# Mutating a nanobody against an Arf-GAP domain-containing protein

The binder covers a helix, neighbouring strands and adjoining loops on an Arf-GAP domain-containing protein from Pseudo-nitzschia. This surface mixes nonpolar side chains with charged ones. All structures and effects on binding described here are computed, not measured.

Target sequence: MMEMQCTENPATLRKVSRELEELRHQDSISRCGTHSDGMPFPRSCRKLLQSIPGNSKCVDCDNRNPDWASVTYGVLMCTVCAGRHRSYGVATSRVRSISMDSWSHSQVLTMLEGGNEQLQHFYNRHDMGKKSKFFDQRYYTKAARFYRTNMESHVAMIGRIGQWMGRAESRRVATRKIIKDKYHTRSPATSQQQHVRGVPVRC

Starting nanobody: QVQLQESGGGLVQPGGSLRLSCAASGSISSFIMLGWYRQPPGKQREWVATILSNGRIGYADSVKGRFAISRDNAKNTVYLQMNDLKPEDTAVYYCNAGKSDDSSWGQGTQVTVSS

Predicted complex (target, then binder):
Amino acid sequence: MMEMQCTENPATLRKVSRELEELRHQDSISRCGTHSDGMPFPRSCRKLLQSIPGNSKCVDCDNRNPDWASVTYGVLMCTVCAGRHRSYGVATSRVRSISMDSWSHSQVLTMLEGGNEQLQHFYNRHDMGKKSKFFDQRYYTKAARFYRTNMESHVAMIGRIGQWMGRAESRRVATRKIIKDKYHTRSPATSQQQHVRGVPVRC
Amino acid sequence: QVQLQESGGGLVQPGGSLRLSCAASGSISSFIMLGWYRQPPGKQREWVATILSNGRIGYADSVKGRFAISRDNAKNTVYLQMNDLKPEDTAVYYCNAGKSDDSSWGQGTQVTVSS
């Protein structure tokens, strides 16, 4: 049975959307003002976060009720695994406490667009699951770099579109973007056009 | 940016004890995560122990029951009490402290456990 994957009812999404917009507004004020306090992880966002598939257990060790996050991968972790992620360095994984840190709009959105099961499935597809001899090195790989780069790009795109309409809509938007980009990059195939326009662009 | 300096390392026989200290150049009272890490010879840096601002503590399985992390906010210092030391505890020990994703590392102190 798919656990909680489709729990995004309209009332919950409205509350989450309002909280996300308040974060966006507060981020704007904080960058310009003397406000020293950031915003806590919003309450409705936190409830939705806990219902995302895989998020009831630490992404790395399966300990229950994870309360730390990697905002790099959009995943939840226990305290022990958060300590390990700290040892990887901030270029590889950035950790935050759900309960003790302040949170920005993009950080909360990353958590809502990620999920423990999503990362675990990705690693399984790349032969870096818990039974693999490469498991201990999984965050130091080209695959992990691809995942975090892709996550950052995805969140930036979704954050620009306006009101967040849930994970399912985000996936539909991403799919439409991929199709649109393919049509824009489909040309009659003269490499001359790229040379004439200077720095090559690969889309 | 807070600077960290570890001390208390040295040569000790198996079964012995050492107490590591990590002195911060400024206040640690607002830090969320403070911890000890170690890099054994020829290996990657690994996590040892963490103390959180809310008082929660975590240890790597290899050191549970033998090591104890503590903090003294008045002295801006983090400690690692290491008991029943084993040759596999030989490493350069590093302190890391700060707010969650904005933290500093010390330069390390060598611990050698050898008979």

Initially, the binder's CDR1 and CDR2 loops gather around target W68 and M100. Its framework residues Y37 and W47 lie along the helix, while CDR3 reaches target R86, R94, R96 and D101. Both chains have an aspartate numbered 101.

## R to S at position 56 and S to G at position 100

Binder R56 forms a salt bridge with target D67, while binder S100 rests against target R96 and hydrogen-bonds to R86 and D101. The prediction for shortening both side chains is that binding goes up, and this mutant becomes the current lead.

S56 has no lasting contact, and G100 bonds through its backbone to target D101. Glycine may let CDR3 settle more comfortably, although either mutation could account for the gain.

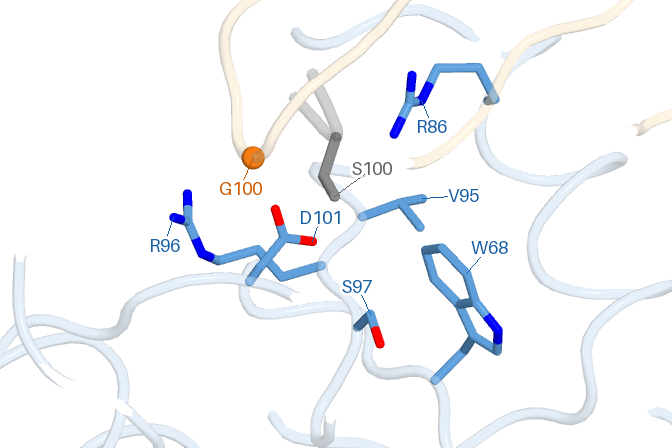
S to G at position 100, with the old side chain in gray, the new residue in orange and target residues, including R86, R96 and D101, in blue. The close-ups each come from a single predicted structure, whose polar contacts are dashed; a bond that most other predictions lack is treated as absent in the text.

## K to Y at position 99 and G to K at position 100

Binder K99 only grazes target D101, the residue to which the G100 backbone bonds. The mutant is predicted to be strongly affinity-lowering and is set aside.

No reliable bound arrangement emerges, so contacts cannot explain the loss. The loop may be unable to accommodate the added bulk.

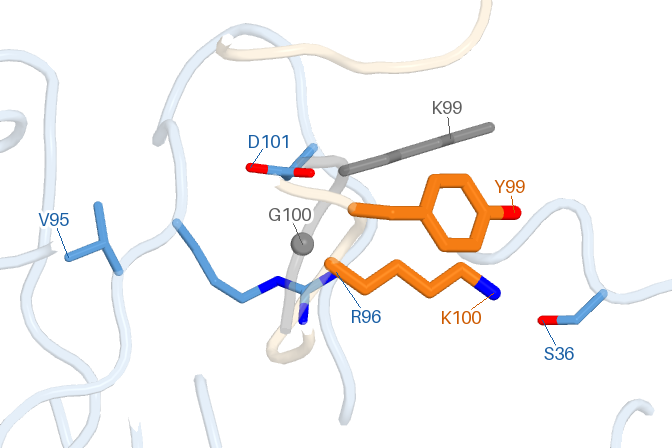
K to Y at position 99 and G to K at position 100, with target V95, R96 and D101.

## I to L at position 57

Binder I57, in CDR2, has no persistent contact with the target. With leucine there, modelled recognition is about equal to that of the current lead, which keeps isoleucine.

L57 finds no partner either, which probably explains why its different branching matters little.

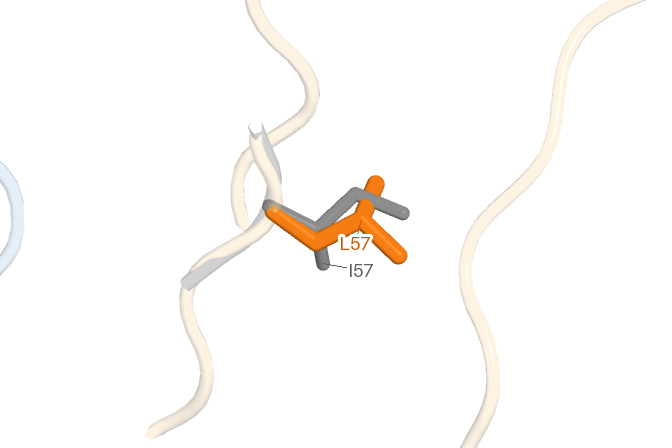
I to L at position 57, with no target residue near enough to draw.

## G to A at position 58

Binder G58 has no side chain and no stable hold on the target. The computed call for alanine is that binding rises, and A58 joins the current lead.

The new residue brushes target T79 and V80. Its methyl group may fill a small gap beside the helix, or it may steady the binder's backbone.

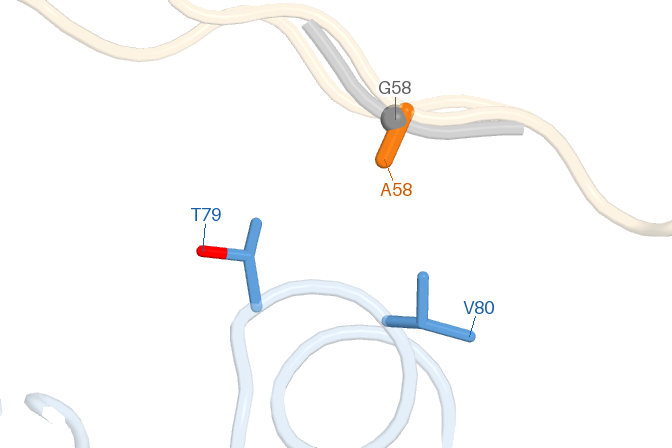
G to A at position 58, with target T79 and V80.

## G to A at position 98 and G to S at position 100

Binder G98 lightly touches target R86, and the G100 backbone bonds to target D101. The mutant is classed as sharply lowering predicted affinity, so both glycines stay.

A98 lies against target R86, and the S100 backbone bonds to R86 and D101. However, binder N96 loses its hydrogen bond and packing with R86, and binder N54 leaves target M100. The added side chains may shift CDR3 unfavorably, but their effects are not separated here.

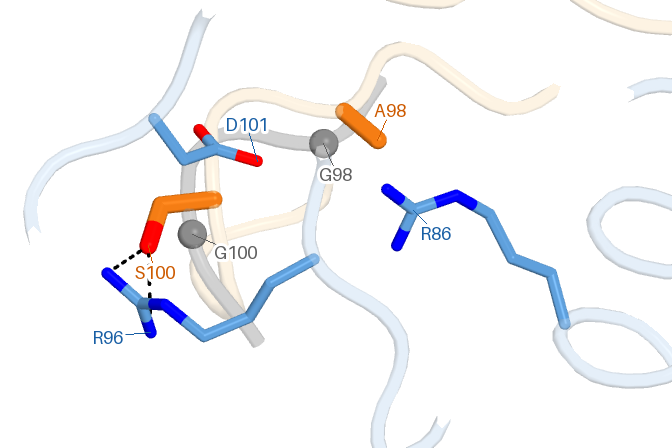
G to A at position 98 and G to S at position 100, with target R86, R96 and D101.

## D to L at position 101

Binder D101 forms salt bridges with target R94 and R96. In the leucine mutant, predicted recognition is poorer than in the current lead, and aspartate is retained.

L101 lies against both arginines but cannot pair with their charges, and binder N54 loses contact with target M100. Nonpolar contact seems an inadequate substitute for a carboxylate at this basic patch.

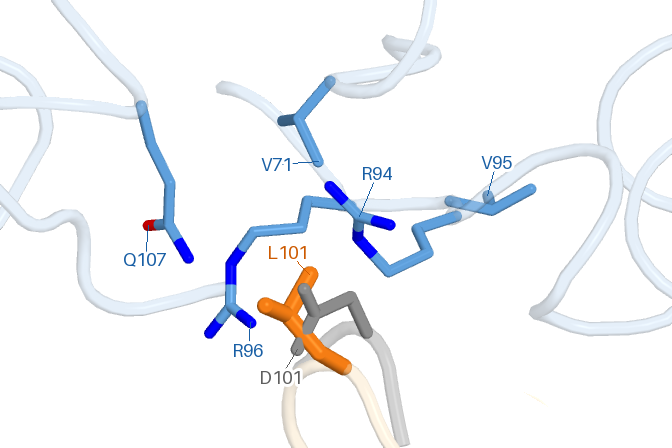
D to L at binder position 101, with target R94, V95 and R96.

## I to H at position 32 and L to Q at position 52

Binder I32 contacts target W68, M100 and D101, while binder L52 sits against target W68 and T79. The prediction for this more polar pair is that binding goes down, and neither mutation is kept.

H32 hydrogen-bonds to target D101 but leaves W68, and Q52 adds hydrogen bonds to W68 and T79. Elsewhere, target R86 loses packing from binder M33 and its bond with N96, and target M100 loses binder N54. The new bonds probably fail to repay these losses and the cost of stripping water from polar groups.

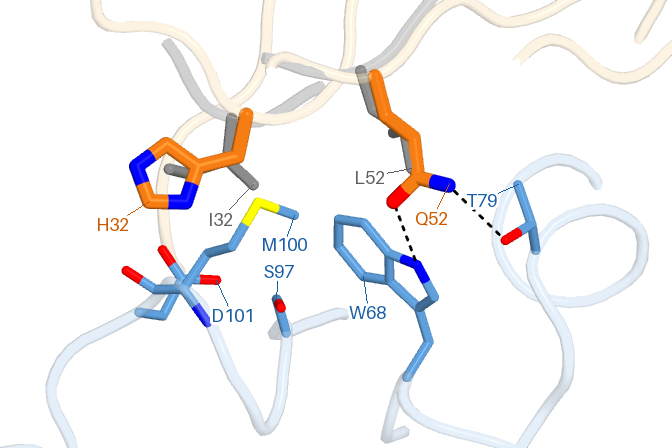
I to H at position 32 and L to Q at position 52, with target W68, T79, M100 and D101.

## L to T at position 52

Binder L52 spans target W68 and T79. The threonine mutant is modelled as roughly affinity-preserving, and the current lead keeps leucine.

T52 gives up target T79 but still rests on W68, suggesting that the tryptophan is the more important partner.

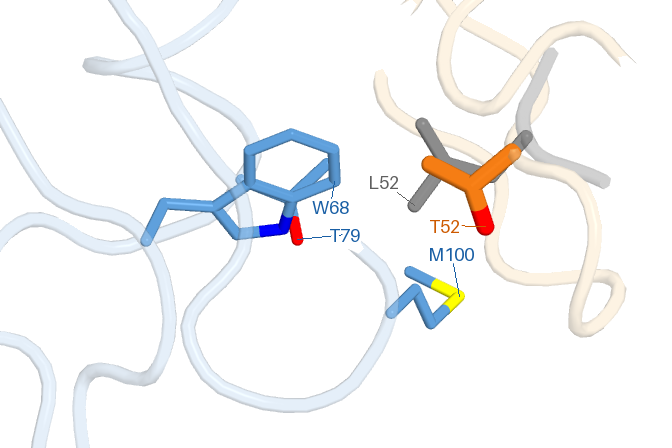
L to T at position 52, with target W68, T79 and M100.

## G to A at position 98 and S to E at position 103

Binder G98 and S103 each make only glancing contact with target R86. In this mutant, computed recognition improves over the current lead, and both mutations are carried forward.

A98 presses against R86 while E103 forms a salt bridge with it. Binder N96 loses its hold on that arginine, and binder M33 leaves target A82. The charge pair plausibly outweighs these losses, though alanine's share is unknown.

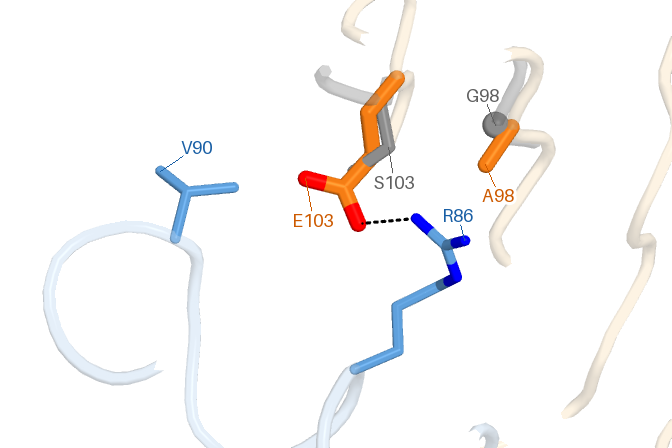
G to A at position 98 and S to E at position 103, with target R86 and V90.

## L to S at position 52

Binder L52 still lies against target W68 and T79. The computed call for serine is that binding falls, so leucine remains.

S52 only skims target W68, T79 and M100. Since threonine is tolerated, the position appears to need enough carbon surface to cover part of the tryptophan.

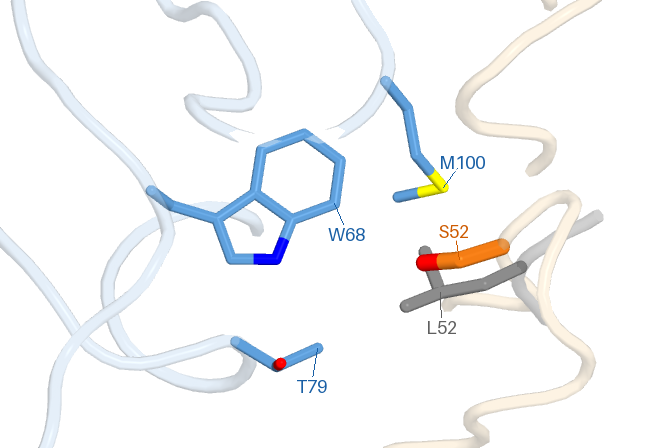
L to S at position 52, with target W68, T79 and M100.

## I to R at position 32 and M to Q at position 33

Both binder residues touch target W68, with I32 also meeting target M100 and D101, and M33 meeting R86. The mutant is predicted to be strongly affinity-lowering and is dropped.

R32 contacts target M100 and bonds to its backbone, while Q33 contacts and bonds to R86. Neither holds W68, and binder L52 slips off target T79. Uncovering the aromatic ring is a likely cause, although neither mutation is tested alone.

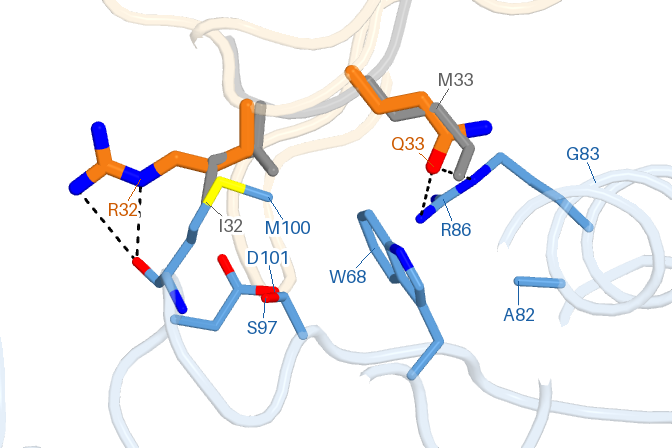
I to R at position 32 and M to Q at position 33, with target W68, R86 and M100.

## M to I at position 33 and E to W at position 103

Binder M33 touches target W68 and R86, and binder E103 pairs with the charge of R86. Predicted recognition in this mutant is far poorer than in the current lead, which stands.

The binder cannot be placed with confidence, so any explanation is tentative. Tryptophan removes the negative charge, and branched isoleucine may fit less well than flexible methionine.

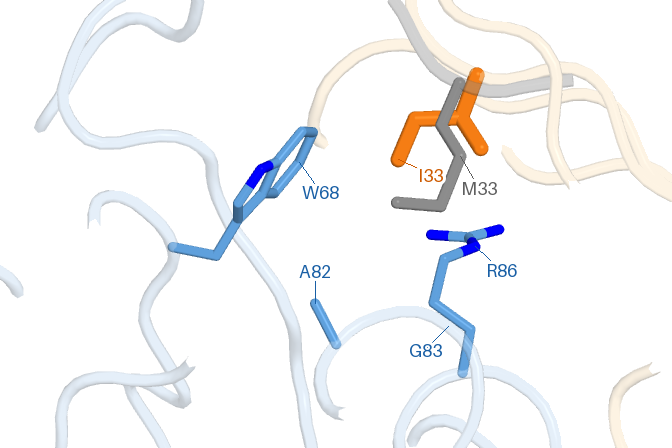
M to I at position 33, with target W68, A82, G83 and R86.

## N to R at position 96 and E to T at position 103

Binder N96 now scarcely reaches target R86, the salt-bridge partner of E103. The prediction for this pair is that binding drops steeply, and neither mutation is adopted.

There is no dependable model of the new contacts. Adding a positive charge near R86 while removing a negative one could produce repulsion.

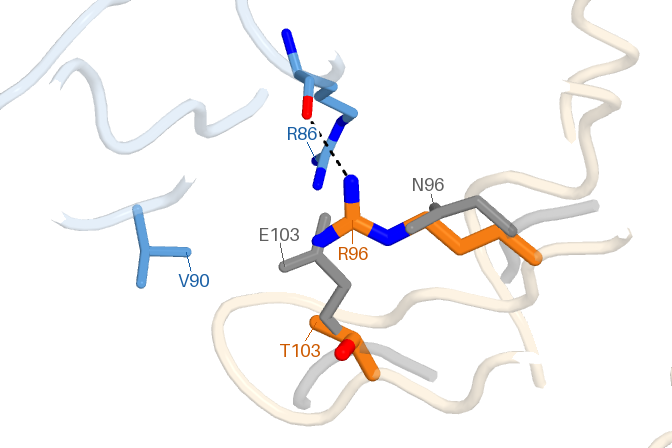
N to R at position 96 and E to T at position 103, with target R86 and V90.

## A to L at position 58 and E to Q at position 103

Binder A58 grazes target T79 and V80, while E103 pairs with target R86. The mutant is classed as greatly lowering computed affinity and is discarded.

L58 rests on T79, and Q103 bonds to the R86 backbone in place of the salt bridge. Binder Y37 shifts from target R86 to G83, binder I32 leaves target D101, and binder Q44 leaves target Y140. Lost charge, added bulk or both may alter how the nanobody sits.

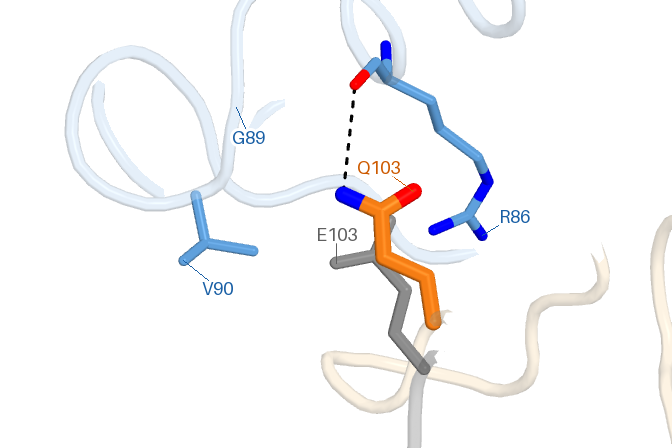
E to Q at position 103, with target R86, G89 and V90.

## I to L at position 32 and D to N at position 101

Binder I32 contacts target W68, M100 and D101, and the binder's own D101 forms a salt bridge with target R96. Modelled recognition in this mutant is much poorer than in the current lead, which is unchanged.

L32 keeps its other partners but loses W68, and N101 offers R96 only a hydrogen bond. Side-chain shape and charge may both contribute, even though each substitution is chemically modest.

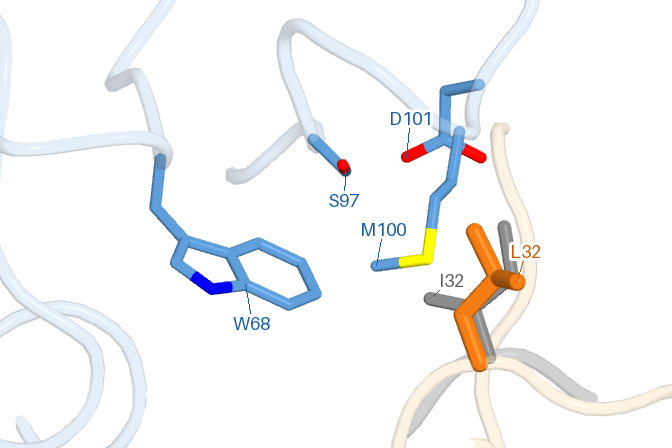
I to L at position 32, with target W68, M100 and D101.

## E to N at position 103

Binder E103 holds target R86 in a salt bridge. The computed call for asparagine is that binding falls sharply, so glutamate stays.

The shorter, neutral N103 hardly reaches target R86 and V90. Binder Y37 moves from R86 to target G83, and target S87 gains contact with binder W105 but loses its backbone bond to binder R45. This single mutation isolates position 103 and suggests that its salt bridge also helps position the framework.

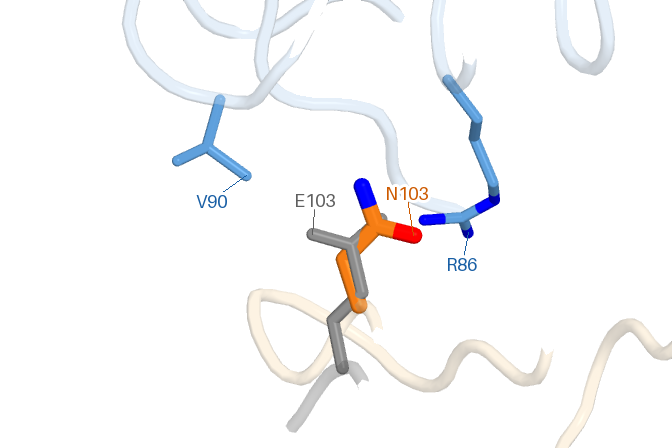
E to N at position 103, with target R86 and V90.

## G to S at position 100 and E to Q at position 103

The binder's G100 backbone bonds to target D101, and E103 pairs with target R86. The mutant is predicted to be affinity-lowering and is not kept.

S100 hydrogen-bonds to target R86, R96 and D101, while Q103 lies against target V90. The extra bonds apparently do not make up for losing the charge pair, glycine's flexibility or both.

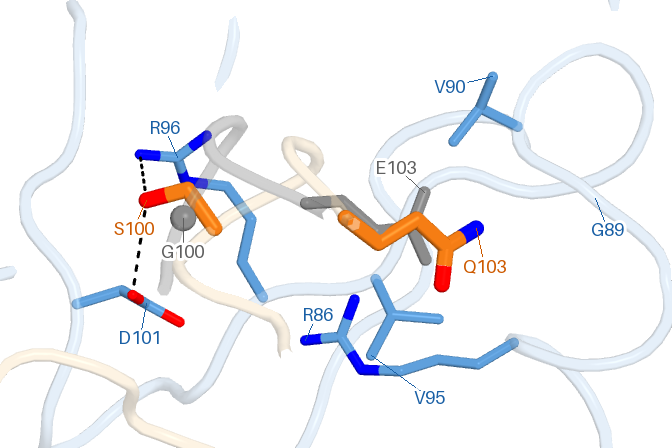
G to S at position 100 and E to Q at position 103, with target R86, V90, R96 and D101.

## The resulting design and what the target favors

The best design carries R to S at position 56, G to A at positions 58 and 98, S to G at position 100 and S to E at position 103. It is predicted to bind far better than the starting nanobody, with a confidently modelled interface.

Final sequence: QVQLQESGGGLVQPGGSLRLSCAASGSISSFIMLGWYRQPPGKQREWVATILSNGSIAYADSVKGRFAISRDNAKNTVYLQMNDLKPEDTAVYYCNAAKGDDESWGQGTQVTVSS

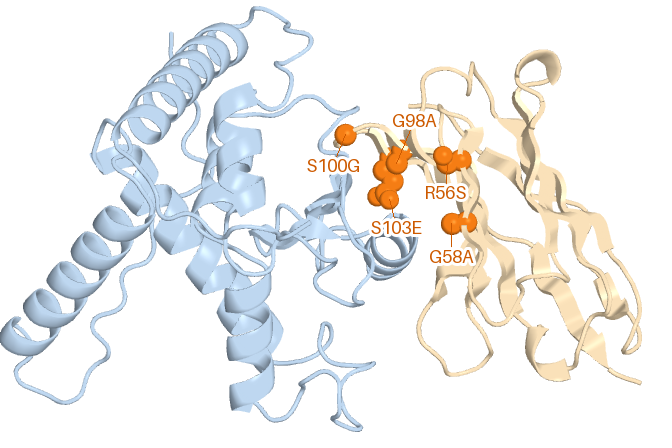
The final complex, with the target in pale blue, the binder in pale orange and side chains that differ from the start as orange spheres.

The predictions favor acidic side chains facing the target's arginines, with binder E103 at R86 and binder D101 at R96. They also favor nonpolar cover for target W68 from binder I32, M33 and L52, although threonine suffices at position 52. Binder Y37, R45 and W47 line the target helix and Q44 meets target Y140, but these framework positions are untested.

Small residues appear to suit the remaining sites: alanine at binder position 58 and, on evidence from paired mutations only, alanine at 98 and glycine at 100. The predictions argue against neutralizing either acid, crowding CDR3 with bulky or positive side chains, and trading contact with target W68 for extra hydrogen bonds.